Designing a nanobody against an archaeal WGR domain-containing protein

Target sequence: MKSSRKVGRRDEAMMNKKDEEMKKQVIFMYSTVHLLKKDKIRFYYALKGRDGKTGIVKRYQVEQLGRTVLFVEEKYAKEVHDFLNYWKCKYTTKEVFLKE

Starting nanobody sequence: QVQLVETGGGLVQPGGSLRLSCTASGFNINKYVMNWVRQAPGKGLEWLSLITSKNNKISYADSVKGRFTISRDNAKNTLYLQMNSLQPDDTAVYFCARFNMYDSDDDFDPFDHWGQGTQVTVSS

Backbone model:
């Protein structure tokens, strides 16, 4: 809910809509400790592809920020949710706001 | 030996400002995604902000965007958090932490190193 501070004549007021241009992102922090080693290999191939060019990180422009940390625009967050749920990973998410 | 040390906490009145510093040793701060996290009394950890190593992207939690600014100085190997418009519910211990970038087979922990934290108290 937007708090107002109305004044100074709002009619010519600067449009403070730059905050609307900050893209929402989602950080995923996940675990693969439940997977057997053979399934961890298949998981990482599905995540990054065998050559790093065909997995979901490329497909949905996911950035890896750490070993088990993914960063993605909100519009693609569902695909990362579906991927992690398919693999039955435990994970947490945090909605964040990208500056610039 | 990797070490992170936070400084700059203290007592401040509502509406005030503080700048926290996190000095790293044993690694180059520009090679890791660095984070600020806080823990209010009796509550869990709350992630606040990060700055990426590769392309200097900066992200904030909704609770602090517009009030807090993360930055780093690579020459001093130091991460900063400028905190403005502080309110009583910003009272917490503030930690810096880095994301783990290396393989581990067995344990999940997205952060491999934390500082000891610095106390920020916002009170009239």
């Amino acid at each position: 809910m937007k708090s107002s501070r109305k004044v100074g004549r709002r009619d010519e007021a600067m449009m403070n809509k730059k905050d609307e241009e900050m893209k929402k992102q989602v950080i995923f922090m996940y675990s693969t400790v439940h997977l057997l080693k053979k399934d961890k290999i298949r998981f990482y191939y599905a995540l990054k592809g065998r050559d790093g060019k065909t997995g979901i990180v490329k497909r949905y422009q996911v950035e890896q920020l750490g070993r088990t940390v993914l960063f993605v625009e909100e519009k693609y967050a569902k695909e990362v949710h579906d991927f992690l749920n398919y693999w039955k990973c435990k994970y947490t998410t945090k909605e964040v706001f990208l500056k610039e | 030996q990797v070490q992170l040390v936070e400084t700059g906490g203290g007592l401040v009145q509502p509406g005030g400002s503080l700048r926290l510093s996190c000095t790293a040793s044993g690694f180059n701060i520009n090679k890791y995604v660095m984070n600020w996290v806080r823990q209010a009394p009796g509550k869990g950890l709350e992630w606040l902000s990060l700055i990426t190593s590769k392309n200097n992207k900066i992200s904030y939690a909704d609770s602090v965007k517009g009030r807090f600014t993360i930055s780093r100085d690579n020459a001093k190997n130091t991460l900063y958090l400028q905190m403005n418009s502080l309110q009583p519910d910003d009272t917490a211990v503030y930690f810096c932490a880095r994301f783990n970038m290396y393989d581990s087979d067995d344990d999940f922990d997205p952060f491999d190193h934390w500082g000891q934290g610095t106390q920020v108290t916002v009170s009239s």

The site on this WGR domain-containing protein spans strands bearing the nonpolar I27, M29, L65, V69 and V96, and loops bearing S31, T32 and R67. The nanobody meets it mainly through its framework and its CDR2 and CDR3 loops. Numbering is sequential along each chain, not by an antibody scheme.

All structures and binding effects here are model predictions, so experiments might show something different. Each variant is compared with the parent, the best design so far, which changes only when a variant beats it. Replacements are always in the nanobody.

Variant 1. I58 in CDR2 pairs its backbone with target K99, while F99 in CDR3 rests against target M29, L65 and V69. Does I58Y+F99Y damage binding? Result: It does; predicted binding suffers greatly. No reliable binding arrangement emerges. A hydroxyl may be unwelcome among those nonpolar side chains, but this pair alone cannot tell us which replacement is responsible.

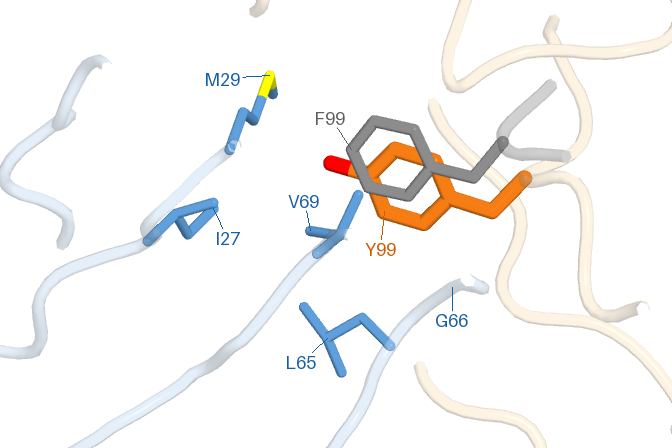
F99Y, with the old side chain gray, the new one orange, and target residues including M29, L65 and V69 blue. Throughout, dashed lines are the polar contacts of just the one model drawn; a bond that most other predictions lack is treated as absent in the text.

Variant 2. K57 forms a salt bridge with target E63 and touches L98. In CDR3, N100 and D103 contact target R67, and D106 grazes target V33. Does K57N+N100S+D103E+D106E enhance affinity over the parent? Result: No, predicted affinity is greatly diminished. The nanobody cannot be placed with confidence. Neutral asparagine cannot keep the salt bridge, one possible cause among several.

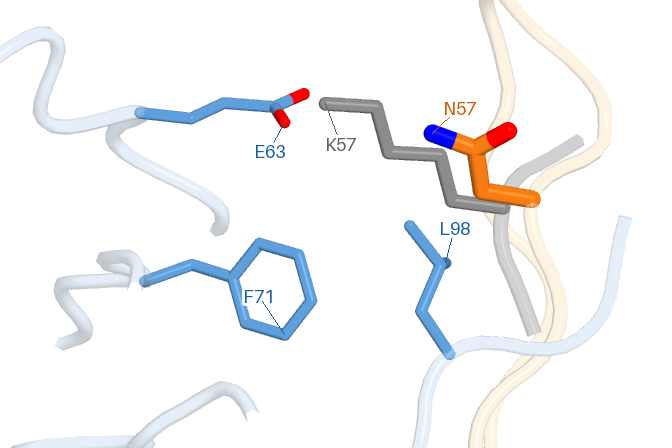
K57N beside target E63, F71 and L98.

Variant 3. Return to F99, whose ring lies on target M29, L65 and V69. What should we expect of F99Y alone? Result: Binding is likely to be severely impaired. No dependable complex is found, so a single added hydroxyl is enough to do harm. It probably gives up water without finding a good partner in this nonpolar patch.

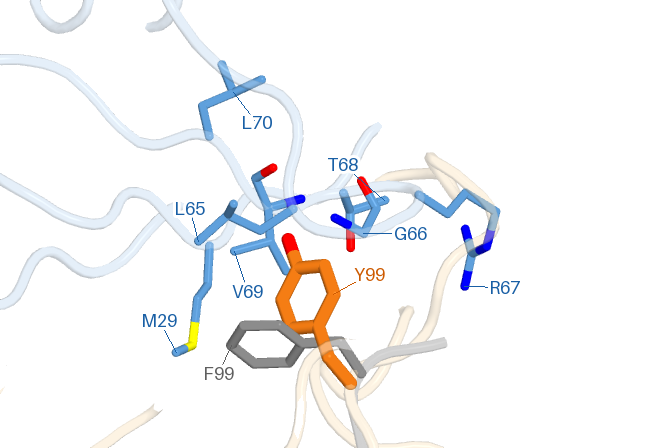
F99Y with target M29, L65 and V69.

Variant 4. F108 in CDR3 lies against target M29, Y30 and S31. How does F108D affect complex formation? Result: Complex formation is predicted to be favored, and this variant becomes the parent. D108 hydrogen-bonds with target S31, T32, V33 and T68 and forms a salt bridge with R67, while binder F111 now meets target M29. These polar loops seem to suit a small side chain better than a bulky ring.

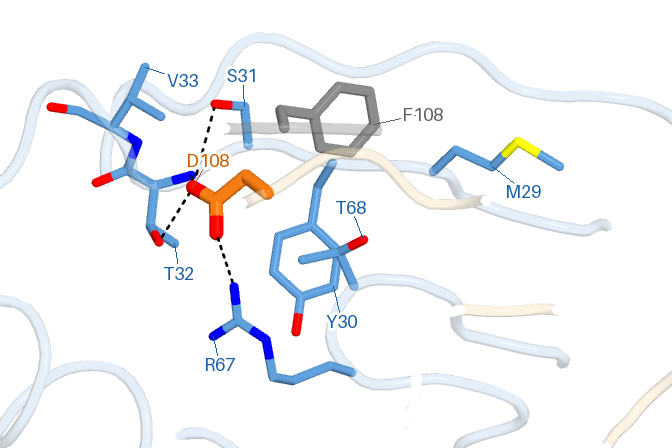
F108D among target S31, T32, V33, R67 and T68.

Variant 5. The backbones of S104 and D107 bond to target R67, D105 forms a salt bridge with target K37, and D109 skims target T68. Is S104R+D105L+D107I+D109N a poorer binder than the parent? Result: Yes, it is predicted to be poorer. The new residues make little or no contact, and D108 lets go of target T32. Removing three acids and adding an arginine probably suits this positively charged surface badly.

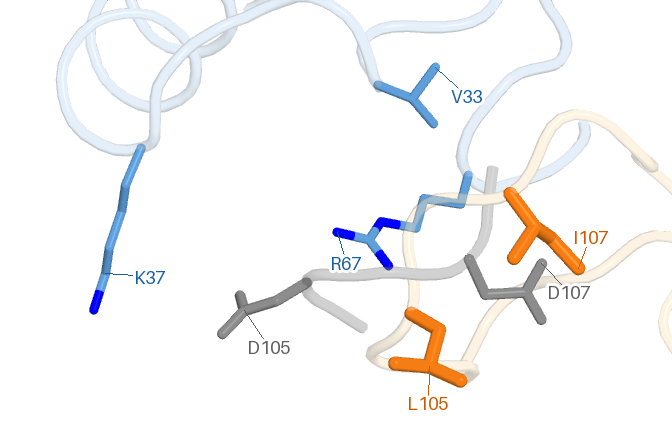
D107I+D105L with target V33, K37 and R67.

Variant 6. Binder V33 in CDR1 touches target L65, and S59 touches target F71 and V96. N100 pairs backbones with target R67, and D109 brushes target T68. Does V33Y+S59A+N100S+D109N damage binding? Result: It does; modelled binding suffers badly. Y33 gains a hydrogen bond to target E63, but L50 loses its packing against target L65, and D108 its salt bridge to target R67. The larger tyrosine may disturb its neighbors, though its effect is not isolated.

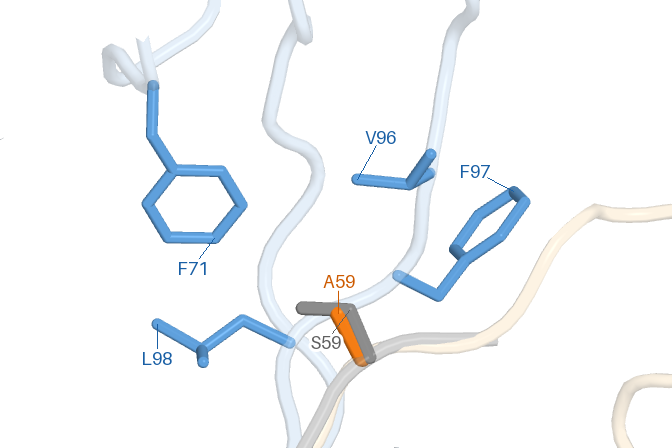
S59A beside target F71 and V96.

Variant 7. K57 pairs its charge with target E63, and N100 holds target R67 through the backbone. Does K57R+N100A enhance affinity? Result: No, computed affinity is comparable, so the parent stays. Both interactions survive, plausibly because arginine keeps the charge and a backbone bond needs no particular side chain. R57 also reaches target F71, while D108 loses its salt bridge.

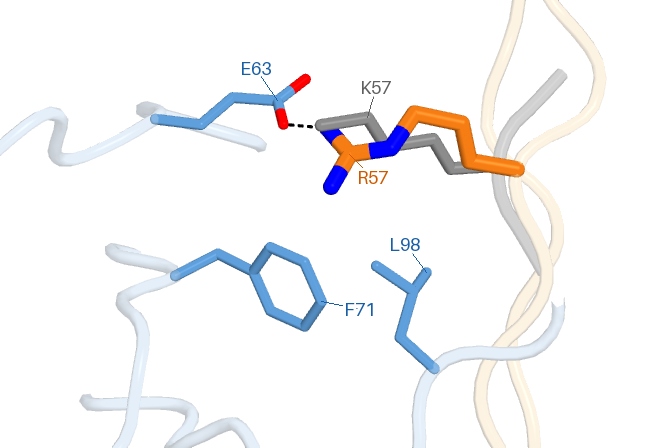
K57R beside target E63, F71 and L98.

Variant 8. S104 makes a backbone bond to target R67, and D108 sits in a polar network that includes target S31, T32 and R67. What outcome should S104R+D108G give? Result: Binding is likely comparable to the parent, which is retained. G108 makes only faint contact, but D107 picks up a backbone bond with target T32 and a salt bridge with R67. The neighboring acid appears to compensate, and F108D may owe part of its benefit simply to removing the ring.

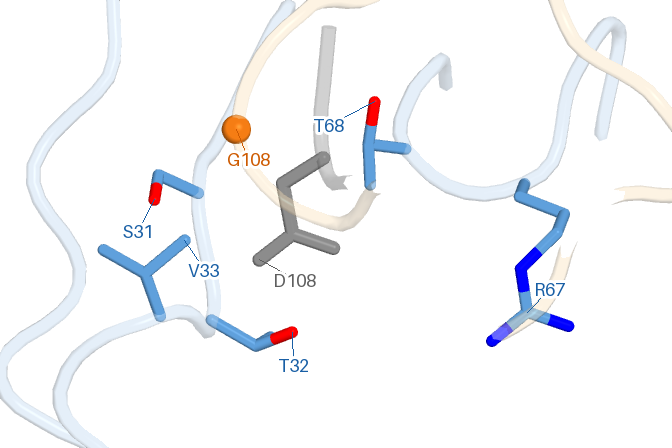
D108G with target S31, T32, V33 and R67.

Variant 9. K57 and D108 form salt bridges with target E63 and R67, respectively. What does K57R+D108F do to complex formation? Result: It is predicted to be strongly disfavored. R57 keeps its bridge, but F108 finds no lasting contact, and D107 loses its bond to target R67. Since variant 7 tolerates R57, the restored phenylalanine is the likelier cause.

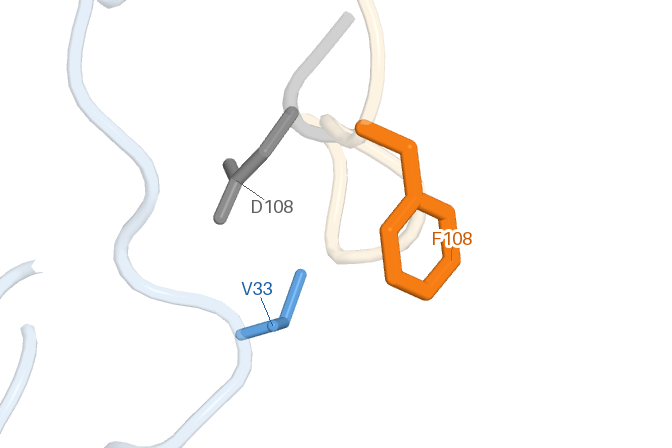
D108F with target V33.

Variant 10. K57 engages target E63, the backbones of N100 and Y102 bond to target R67, and D109 grazes target T68. Is K57R+N100A+Y102V+D109S a poorer binder? Result: Yes, poorer by prediction. The salt bridge and backbone bonds persist, yet D108 loses its hydrogen bonds to target T32 and V33. Comparison with variant 7 points to Y102V, D109S or their combination, perhaps through altered loop shape.

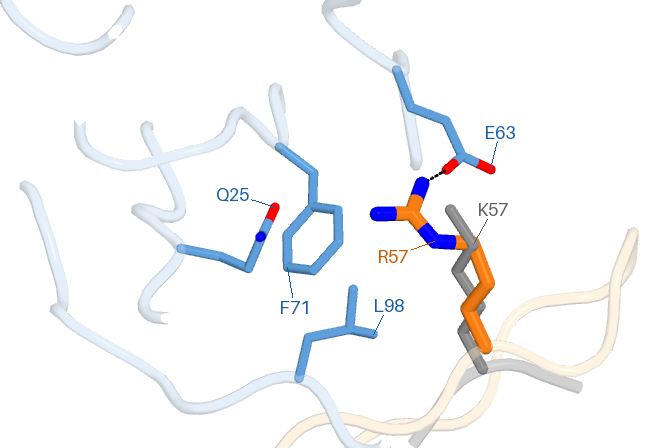
K57R with target Q25, E63, F71 and L98.

Variant 11. M101 only skims target L65, G66 and R67, and Y102 bonds to that arginine through its own backbone. Does M101S+Y102V damage binding? Result: It doesn't; predicted binding improves, and both replacements join F108D in the parent. The nanobody shifts: S101 takes over from N100 in pairing backbones with target R67, V102 settles against target Q64 and G66, and D107 reaches target S31, T32 and K40. Smaller side chains may let CDR3 seat better, though neither replacement can be credited alone.

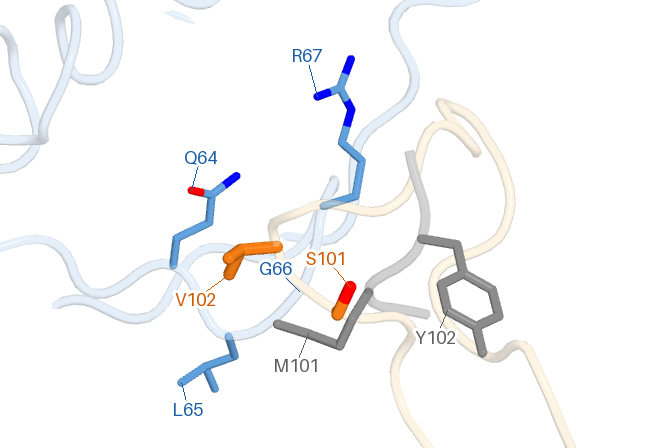
M101S+Y102V along target Q64, L65, G66 and R67.

Variant 12. K57 contacts target E63 and L98, while V102 leans on target Q64 and G66. Does K57Y+V102Q enhance affinity over the parent? Result: No, expected affinity falls sharply. No trustworthy arrangement is available to inspect. As in variant 2, position 57 loses its positive charge, a reasonable suspect, although glutamine may also fit poorly at 102.

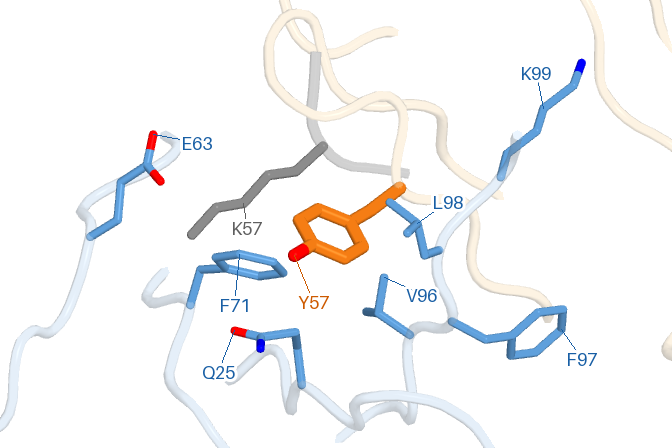
K57Y near target E63, F71 and L98.

Variant 13. V102 touches target Q64 and G66. D107 hydrogen-bonds to target S31 and T32 and forms salt bridges with K40 and R67. What should we expect of V102Y+D107F? Result: Binding is likely impaired. The nanobody moves, Y102 lies against target R67, S101 loses its backbone bond, and F107 has no stable partner. D108 regains a salt bridge with target R67, which may cushion the loss of its acidic neighbor.

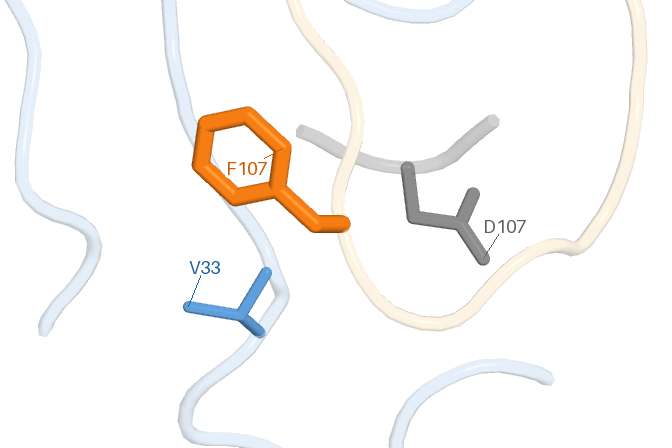
D107F with target V33.

Variant 14. L50 lightly touches target I27 and L65, S101 and S104 bond to target R67, and P110 rests on target M29. How does L50M+S101W+S104E+P110F affect complex formation? Result: It is predicted to be heavily disfavored. M50, W101 and F110 all touch more of the target, but the nanobody shifts, V102 leaves target Q64 and G66, and D107 loses its bond to target S31. The added bulk may displace a well-seated loop.

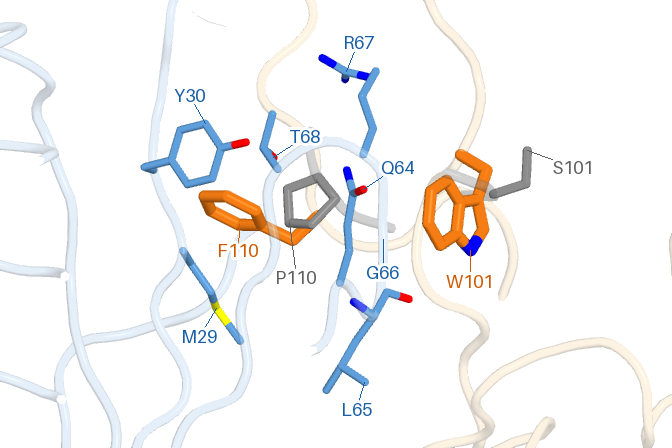
S101W+P110F with target M29, Y30, Q64, L65 and R67.

Variant 15. Binder V33 sits against target L65, and D107 pairs its charge with target K40 and R67. Is V33Y+D107Q a poorer binder than the parent? Result: Yes, it is predicted to be far poorer. Its placement is too uncertain to read contacts from. Glutamine cannot form those salt bridges, and V33Y also appears in the unfavorable variant 6, so either could contribute.

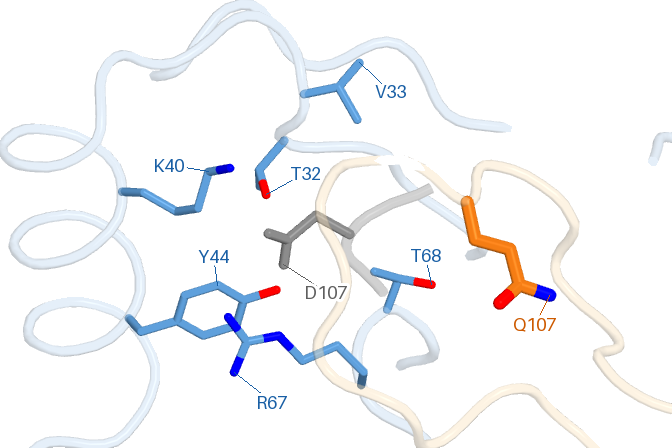
D107Q with target T32, K40 and R67.

Variant 16. K57 pairs with target E63, I58 and N100 bond to the backbones of target K99 and R67, respectively, and D106 brushes target R67 and T68. Does K57R+I58M+N100A+D106N damage binding? Result: It doesn't; computed binding improves, and all four replacements carry forward. R57 keeps the salt bridge, M58 keeps the backbone bond, and A100 takes over backbone pairing with target R67 from S101. These modest differences do not explain the gain.

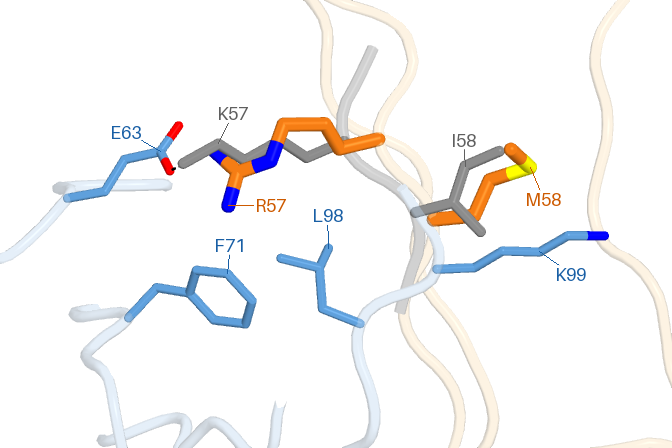
K57R+I58M beside target E63, L98 and K99.

Variant 17. F111 in CDR3 lies against target M29. Does F111P enhance affinity over the parent? Result: No, predicted affinity is greatly diminished. No convincing complex emerges. Proline removes the aromatic ring and restricts the backbone, so it may cost both packing and loop shape.

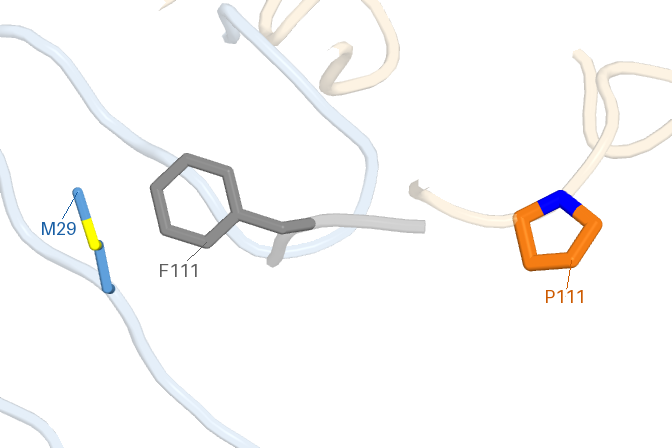
F111P with target M29.

The best design is variant 16, predicted to bind far better than the start. It carries K57R+I58M+N100A+M101S+Y102V+D106N+F108D.

Final sequence: QVQLVETGGGLVQPGGSLRLSCTASGFNINKYVMNWVRQAPGKGLEWLSLITSKNNRMSYADSVKGRFTISRDNAKNTLYLQMNSLQPDDTAVYFCARFASVDSDNDDDPFDHWGQGTQVTVSS

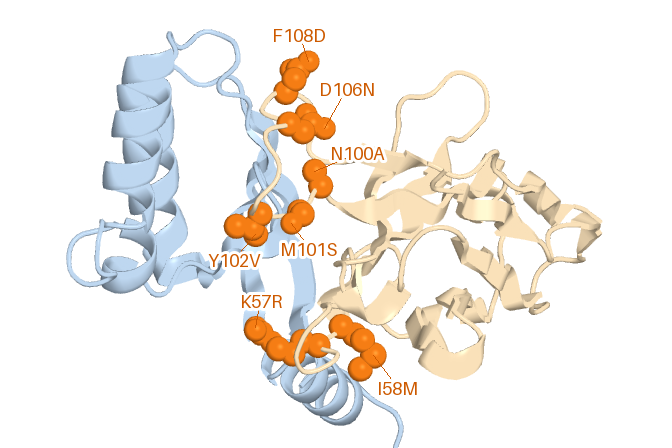
The final complex, with the target pale blue, the nanobody pale orange, and side chains that differ from the start as orange spheres.

What, then, does this target want from a binder? The predictions favor nonpolar cover for its strands: binder F99, P110 and F111 around target M29, and binder V33 and L50 on target L65. Framework W47 covers target I27 and V96, though it is never varied. The backbones of binder positions 58 and 60 pair with target K99 and F97, and lysine or arginine at 57 matches target E63.

Along the target's loops, the predictions favor a CDR3 with compact side chains and well-placed acids. Binder A100, S101 and V102 follow the target from Q64 to R67, D107 meets target K40 and R67, and position 108 suits a small residue, with glycine comparable to aspartate in its one test.

The clearest things to avoid are tyrosine at 99, phenylalanine at 108 and proline at 111. Less certainly, because the evidence comes from combined replacements, the predictions also disfavor a neutral residue at 57, tyrosine at 33, loss of the acid at 107, and added bulk at 101 and 110, even where it brings new contacts.